The target is a DUF1876 domain-containing protein from Nocardiopsaceae.

Target sequence: MHTMKRWNIDILLSEESEGEYTRTWAEVGLASDDGSSLRGHGMARKHPADEDVPEIGDELAVSRALADLSRQLRQVAAEDISEHTGTPWRP

Starting binder sequence: SISLEGLKTEKDFRRLADEIEKEAANYSKEELLDILLRGLEAARKLGDKEIIKKGARDLFEAKQETLEDDEELSERFEEVFREVMEEASQ

In silico complex, binder last:
Amino acid sequence: MHTMKRWNIDILLSEESEGEYTRTWAEVGLASDDGSSLRGHGMARKHPADEDVPEIGDELAVSRALADLSRQLRQVAAEDISEHTGTPWRP
Amino acid sequence: SISLEGLKTEKDFRRLADEIEKEAANYSKEELLDILLRGLEAARKLGDKEIIKKGARDLFEAKQETLEDDEELSERFEEVFREVMEEASQ
């Protein structure tokens, strides 16, 4: 029998103007089959003078949110190894 | 100087975050973390979940702009931030 698992990551981006700056907020969510979840967060701010690359804020914010999620996964893995259990996500 | 008094509205947290970024050079990184964490605690005590979330996000921005190069201190902030966001999203 072949065993497969599927994980899903949802990425939500929002953008807002704050004075002279634009700000992109990213939230990434990972859900497991047992109902636990992890959430990573990141943001990027761009001064109007740096607007020649419109997607750079999205990419930076998402990259930072994914890095945050990755760190949480590493911590969960380390805790699971230490406890020798199939302990679900613990953010 | 940075004041933690009277934090009740979205504008109050925006002001606090702006002050932290503006005054960052006058504080050590540990002092900045303390101010940021106290801001999160003030936000989590509010009753309006949307104000809590917006205030926490403004503080997250200030943390990212002032502590990003210190991974340990950033993670200490982020742990509390995630708790606050989870509580406000129930």
């Amino acid at each position: 029998m072949h065993t497969m698992k599927r994980w899903n990551i949802d990425i939500l981006l929002s953008e807002e103007s704050e004075g002279e700056y634009t700000r992109t907020w990213a939230e990434v969510g990972l859900a497991s089959d047992d109902g636990s979840s992890l959430r990573g967060h990141g943001m990027a701010r761009k001064h109007p003078a740096d607007e020649d690359v419109p997607e750079i804020g999205d990419e930076l914010a998402v990259s930072r949110a994914l890095a945050d999620l990755s760190r949480q996964l590493r911590q969960v893995a380390a805790e699971d190894i230490s406890e020798h259990t199939g302990t679900p996500w613990r953010p | 100087s940075i004041s933690l008094e009277g934090l009740k509205t979205e504008k109050d947290f925006r002001r606090l975050a702006d002050e932290i970024e503006k005054e960052a050079a006058n504080y050590s990184k540990e002092e900045l973390l303390d101010i940021l964490l106290r801001g999160l605690e003030a936000a989590r005590k509010l009753g309006d979940k949307e104000i809590i979330k917006k205030g926490a996000r403004d503080l997250f921005e200030a943390k990212q702009e002032t502590l990003e190069d210190d991974e340990e201190l950033s993670e200490r902030f982020e742990e509390v931030f995630r708790e606050v966001m989870e509580e406000a999203s129930q």

Every structure and effect described here was computed, with outcomes judged from the modelled interface rather than measured.

## Design 1: R82Y

The mutation R82Y, in the binder's helix 4, had a strongly negative predicted effect. Arg82 had formed a salt bridge with Asp68 and lain against Gln72, both on the target's helix. With tyrosine, the model could not place the binder reliably. Losing the charge pair was a plausible cause, and the starting sequence remained the reference.

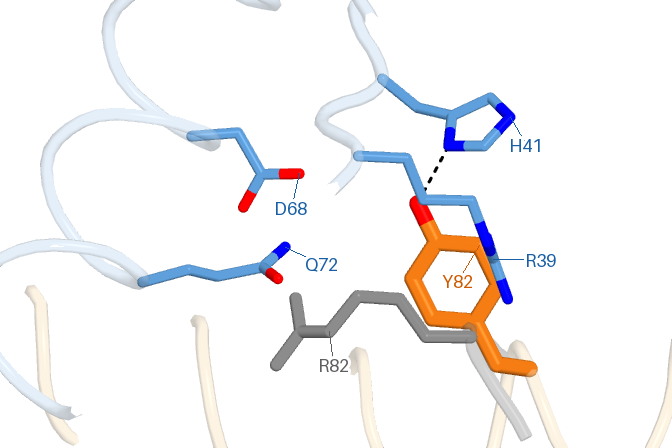
R82Y, with the old side chain in gray, the new one in orange, and target residues Arg39, His41, Asp68 and Gln72 in blue. The close-ups each come from a single predicted structure, whose polar contacts are dashed; only those that persist from model to model count as bonds in the text.

## Design 2: F81M

F81M, also in helix 4, made the binder less likely to bind, by the model. Phe81 had rested against Trp25 and His41 on the target's strands, whereas methionine reached only Trp25. A flat ring probably suited these aromatic neighbours better, and Phe81 was retained.

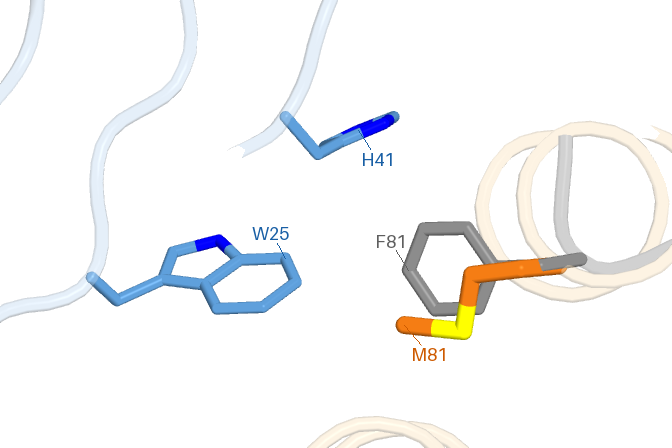
F81M with target Trp25 and His41.

## Design 3: E78Q

For E78Q, the predicted effect was positive. Glu78, in helix 4, had paired with the target's Arg71 but also sat near the like charge of Asp68. Glutamine gave up the salt bridge and hydrogen-bonded to Asp68. Turning a repulsion into a hydrogen bond apparently outweighed the loss, and this design became the reference.

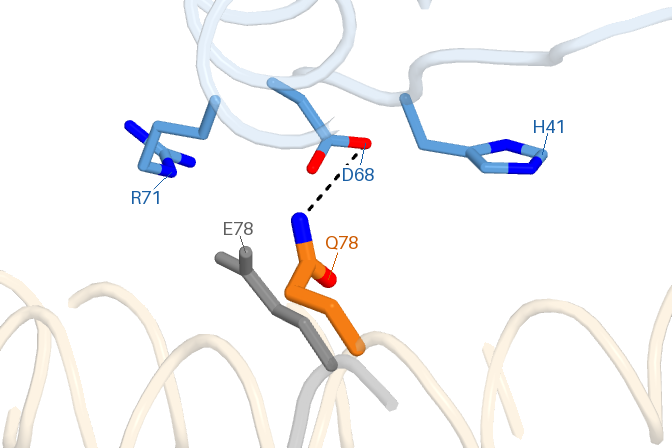
E78Q with target His41, Asp68 and Arg71.

## Design 4: F60M

F60M, in helix 3, raised the modelled likelihood of binding. Phe60 had covered the target's Trp25, His41, Gly42 and Met43. Methionine kept all but Met43, and the binder's Gln78 now also nestled against target Asp68. A flexible hydrophobic chain may have fitted this surface more easily than a rigid ring. Met60 joined Gln78 in the reference.

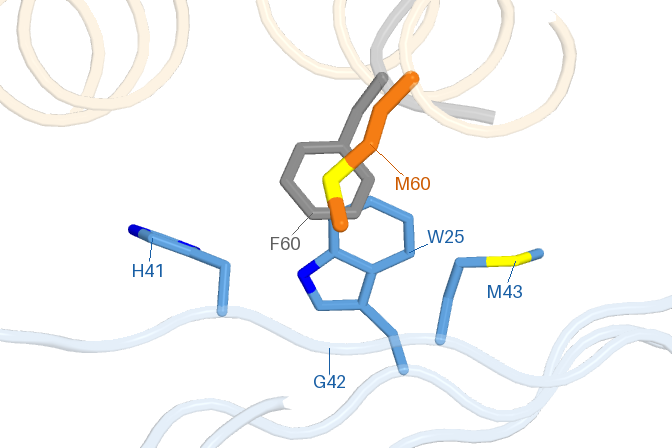
F60M with target Trp25, His41, Gly42 and Met43.

## Design 5: E83K

The predicted effect of E83K was neutral. Neither glutamate nor lysine at this helix 4 position made lasting contact with the target, which probably explains why reversing the charge mattered so little. The reference was unchanged.

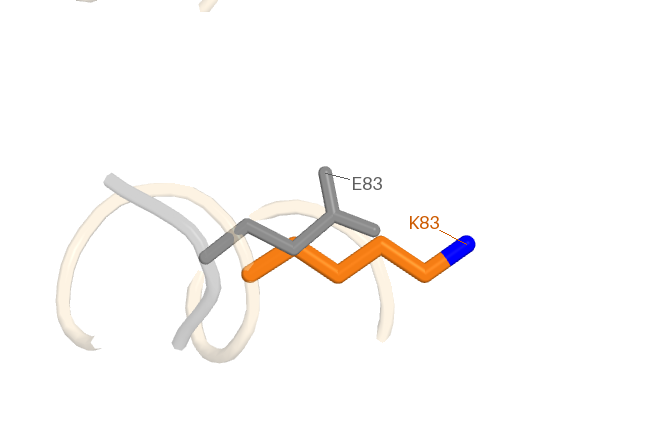
E83K, with no target residue near enough to be drawn.

## Design 6: Q64P

With Q64P, the binder was far less likely to bind, by the model. Gln64, in helix 3, had hydrogen-bonded to the backbone of target Met43 and leaned on Met43 and Arg64. Proline kept none of this. The binder's Glu65 also stopped packing against target Arg45, although Gln78 found the backbone of target His41. Proline lacks a backbone NH, so it may have distorted the helix as well. The mutation was dropped.

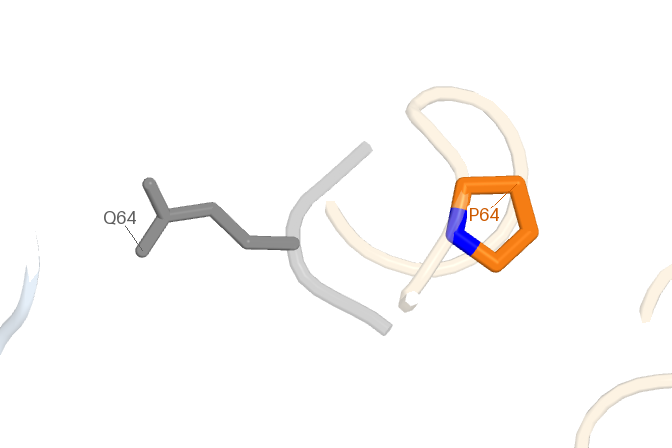
Q64P, with the old binder laid onto the new pose and no target residue near enough to be drawn.

## Design 7: M60W

M60W had a large negative effect on predicted binding. Tryptophan still met the target's Trp25 and His41 but lost Gly42. Elsewhere, the binder's Glu65 and Gln78 lost their packing against target Arg45 and Asp68, respectively. The order of methionine, then phenylalanine, then tryptophan suggested limited room, with bulkier rings disturbing the surrounding fit. Met60 stayed.

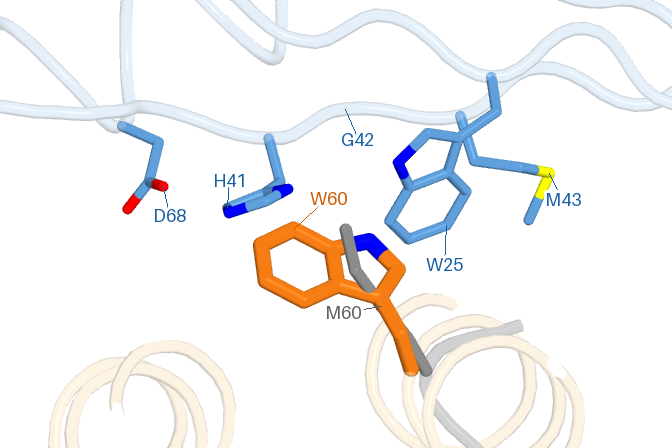
M60W with target Trp25, His41, Gly42, Met43 and Asp68.

## Design 8: R82K

The predicted effect of R82K was strongly negative. Lysine preserved the charge, yet no dependable complex emerged to replace the one in which Arg82 engaged target Asp68 and Gln72. Charge alone therefore seemed insufficient. Arginine's longer reach and flat guanidinium group, which can donate several hydrogen bonds, probably mattered too, and it was kept.

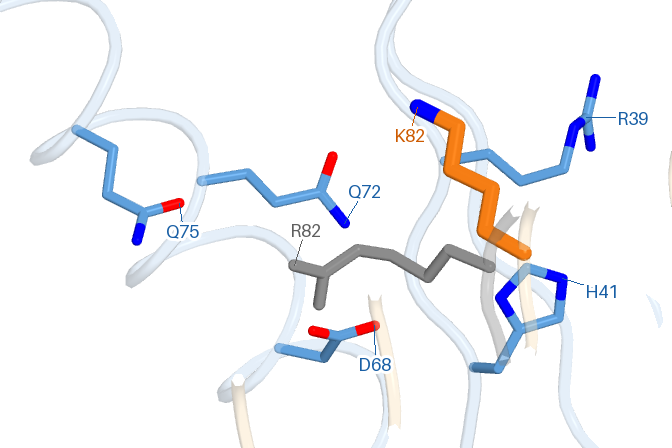
R82K with target Arg39, His41, Asp68, Gln72 and Gln75.

## Design 9: R82F

R82F left the binder much less likely to bind, by the model. Its position on the target became uncertain, so no new contacts could be trusted. Phenylalanine offered a flat surface but could neither pair with target Asp68 nor donate hydrogen bonds. The site appeared to need arginine's shape and charge together, and the reference stood.

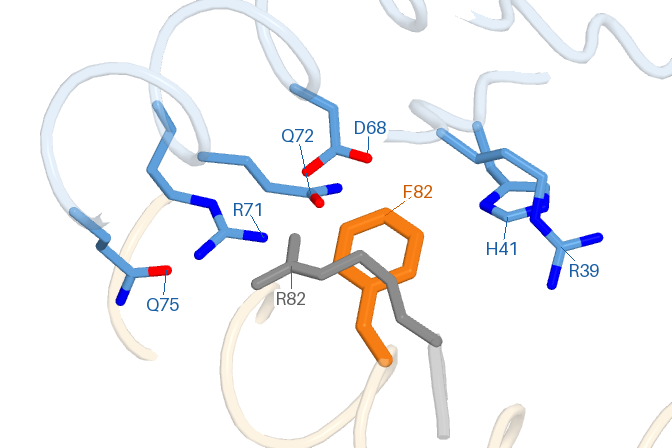
R82F with target Arg39, His41, Asp68, Arg71, Gln72 and Gln75.

## Design 10: R57E

Reversing a helix 3 charge with R57E had a negative predicted effect. Arg57 had lain along target Trp25 and formed a salt bridge with Glu27. Glutamate still touched Trp25, but lost the bridge and approached the target's acidic Glu16, a likely source of repulsion.

Other contacts shifted too. The binder's Lys54 paired with Glu16 and its Met60 reached target Met43, while its Glu75 and Met85 let go of target Gln75 and His41, respectively. Arg57 was retained.

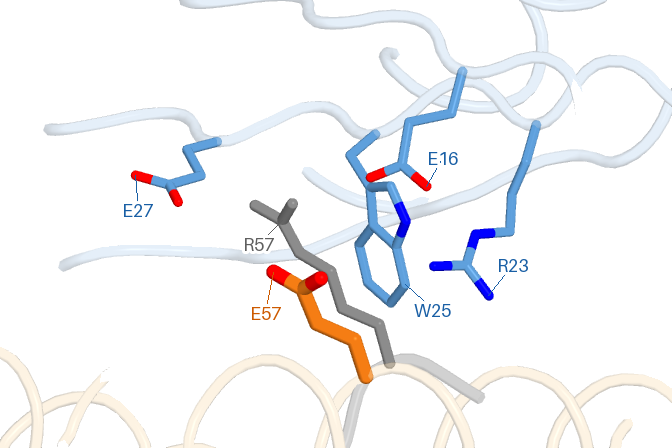
R57E with target Glu16, Arg23, Trp25 and Glu27.

## Design 11: Q78G

Q78G lowered the modelled likelihood of binding. Glycine had no side chain to replace Gln78's hydrogen bond and packing with target Asp68, and it also tends to destabilize helices. The binder's Met60, Gln64 and Glu65 lost packing along the target's strand, and its Lys63 neared the like charge of target Arg71.

New links from binder Asp18 to target Arg45, and from binder Gln64 to the target's His41 backbone, evidently did not compensate. Removing the negative charge seemed to be only part of glutamine's value, and Gln78 stayed.

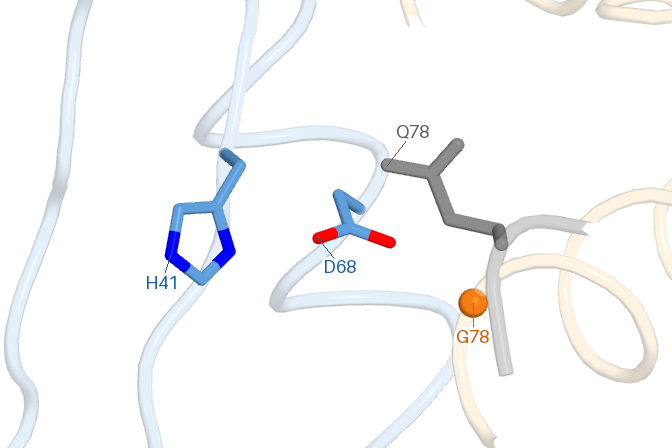
Q78G with target His41 and Asp68.

## Design 12: D58N

After D58N, in helix 3, the binder was more likely to bind, by the model. Asp58 had formed a salt bridge with target Arg23, whereas asparagine made no persistent contact. The binder's Met60 regained target Met43, while its Glu10 came near the like charge of target Glu18. These contacts did not readily explain the gain. The design became the reference, carrying Asn58, Met60 and Gln78.

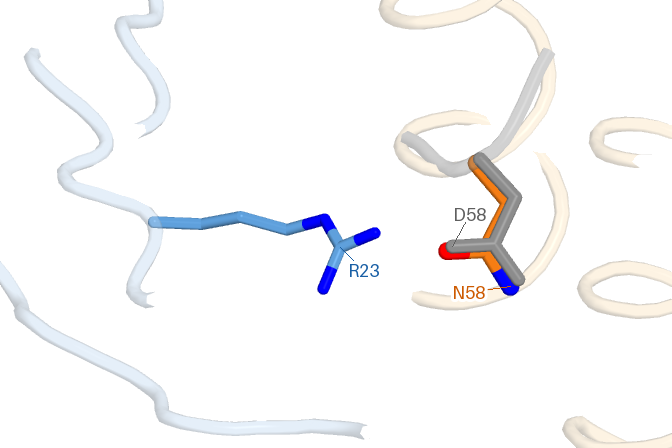
D58N with target Arg23.

## Design 13: E10M

E10M, in helix 1, left predicted binding essentially unchanged. Methionine removed Glu10's repulsion with target Glu18 and made no stable contact of its own. The binder's Lys54 gained salt bridges to target Glu16 and Glu18, but these brought no clear benefit, and the mutation was not kept.

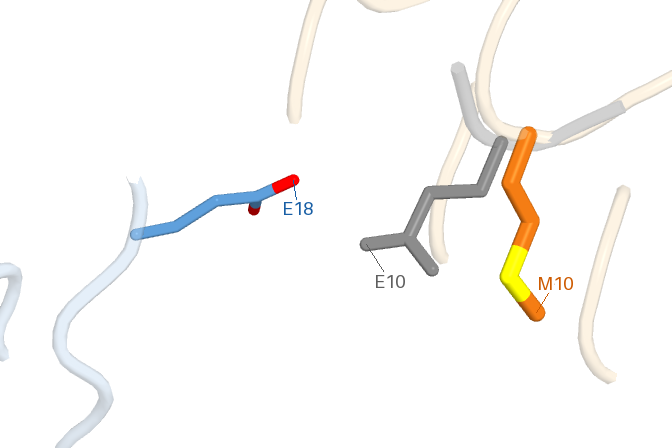
E10M with target Glu18.

## Design 14: E61W

The predicted effect was negative for E61W. Glu61, in helix 3, had lain against the target's Arg23, Met43 and Arg45 and formed salt bridges with both arginines. Tryptophan kept the packing and added Ala44, but could not form the bridges. The binder's Asn58 gained a hydrogen bond to Arg23, and its Glu10 no longer crowded target Glu18. Even so, this basic patch seemed to favor charge over bulk, and Glu61 remained.

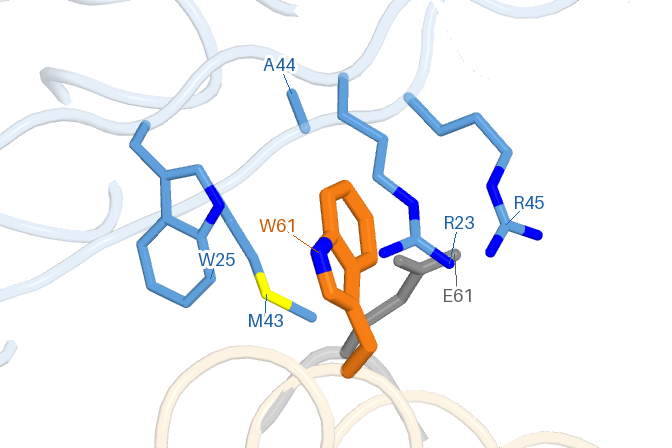
E61W with target Arg23, Trp25, Met43, Ala44 and Arg45.

## Design 15: R82Y

Applied to the current reference, R82Y made the binder far less likely to bind, by the model. Arg82 had still been engaging target Asp68 and Gln72, despite the nearby positive charge of target Arg71. Tyrosine again gave no reliable placement. The mutations adopted since design 1 had apparently not eased the dependence on Arg82, which was kept.

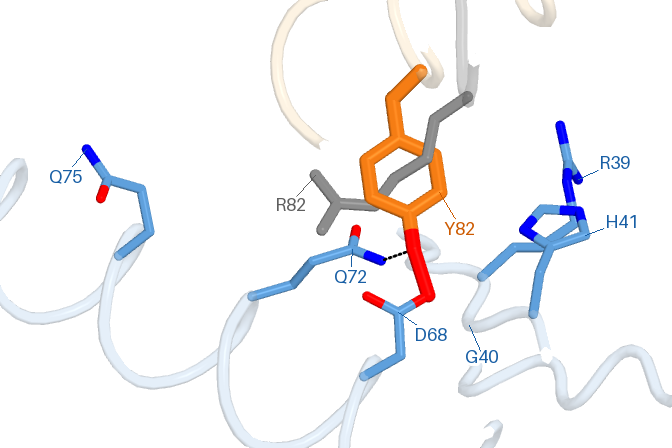
R82Y with target Arg39, Gly40, His41, Asp68, Gln72 and Gln75.

## Design 16: E21P

E21P, in helix 1, had a negative effect on predicted binding. Proline abolished Glu21's salt bridge with target Arg45. The binder's Glu61 and Glu65 also lost packing against target Arg23 and Arg45, respectively, although its Asn58 hydrogen-bonded to Arg23. The lost bridge, a disturbed helix or both could have been responsible. The reference held.

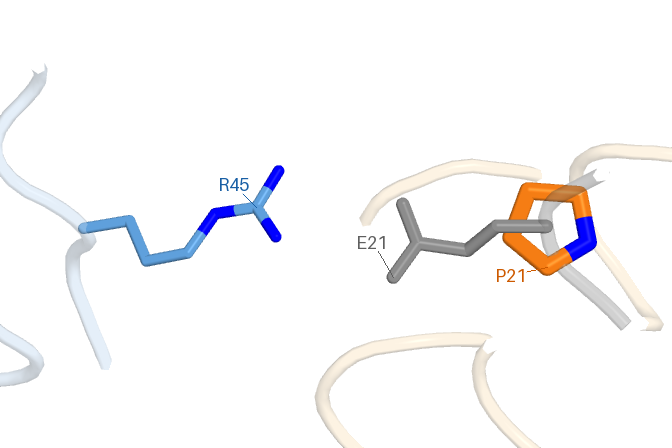
E21P with target Arg45.

## Design 17: E75R

By the model, E75R made binding less likely. Glu75, in helix 4, had paired with target Arg71 and hydrogen-bonded to Gln75, while sitting near the acidic Asp68. Arginine merely lay against Arg71, probably exchanging attraction for repulsion. The binder's Gln64 also lost its hydrogen bond to the target's Met43 backbone, while its Gln78 gained one to the His41 backbone. Glu75 was retained.

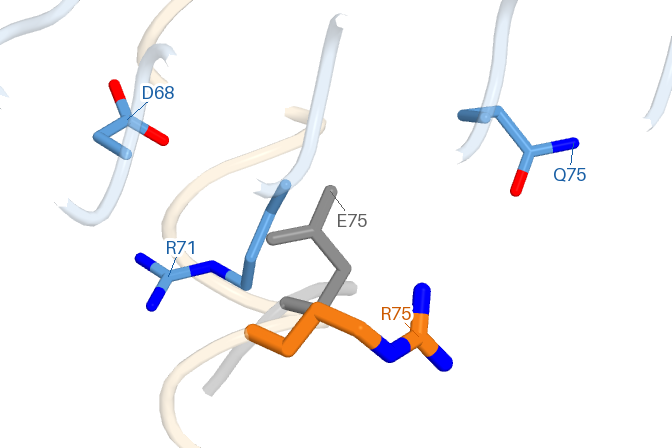
E75R with target Asp68, Arg71 and Gln75.

## What the target wants

The best sequence was design 12, which combined E78Q, F60M and D58N. It was predicted to be far more likely to bind than the start, and its interface was modelled with confidence.

Final binder sequence: SISLEGLKTEKDFRRLADEIEKEAANYSKEELLDILLRGLEAARKLGDKEIIKKGARNLMEAKQETLEDDEELSERFQEVFREVMEEASQ

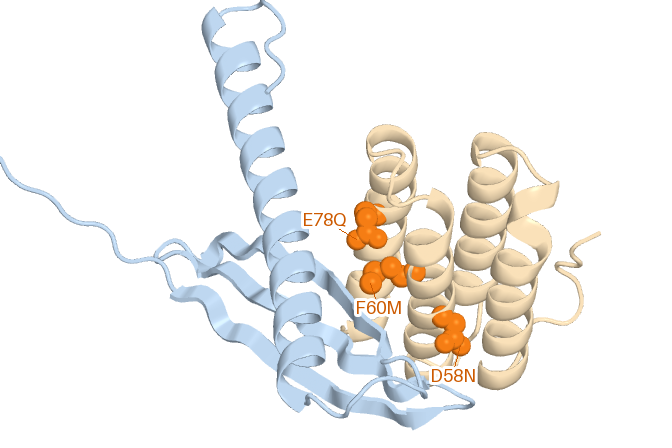
The final complex, with the target in pale blue, the binder in pale orange and side chains that differ from the start as orange spheres.

Against the target's helix, the predictions favored arginine at binder position 82, paired with Asp68, and glutamate at 75, paired with Arg71. At 78, glutamine did better than glutamate or glycine, although its hydrogen bond to Asp68 was not a steady feature of the final model.

On the target's strands, the patch of Trp25, His41, Gly42 and Met43 suited a flexible methionine at binder position 60 and phenylalanine at 81, with glutamine at 64 bonding to the Met43 backbone. Around it, the predictions favored complementary charges: binder Arg57 for target Glu27, binder Glu61 for target Arg23 and Arg45, and binder Glu21 for target Arg45. Position 58 was the exception, preferring neutral asparagine to a salt-bridging aspartate.

The predictions argued most strongly against lysine, tyrosine or phenylalanine at 82, tryptophan at 60 and proline at 64. They also disfavored charge reversal at 57 or 75, tryptophan at 61 and proline at 21, while the mutations tried at 10 and 83 made little difference.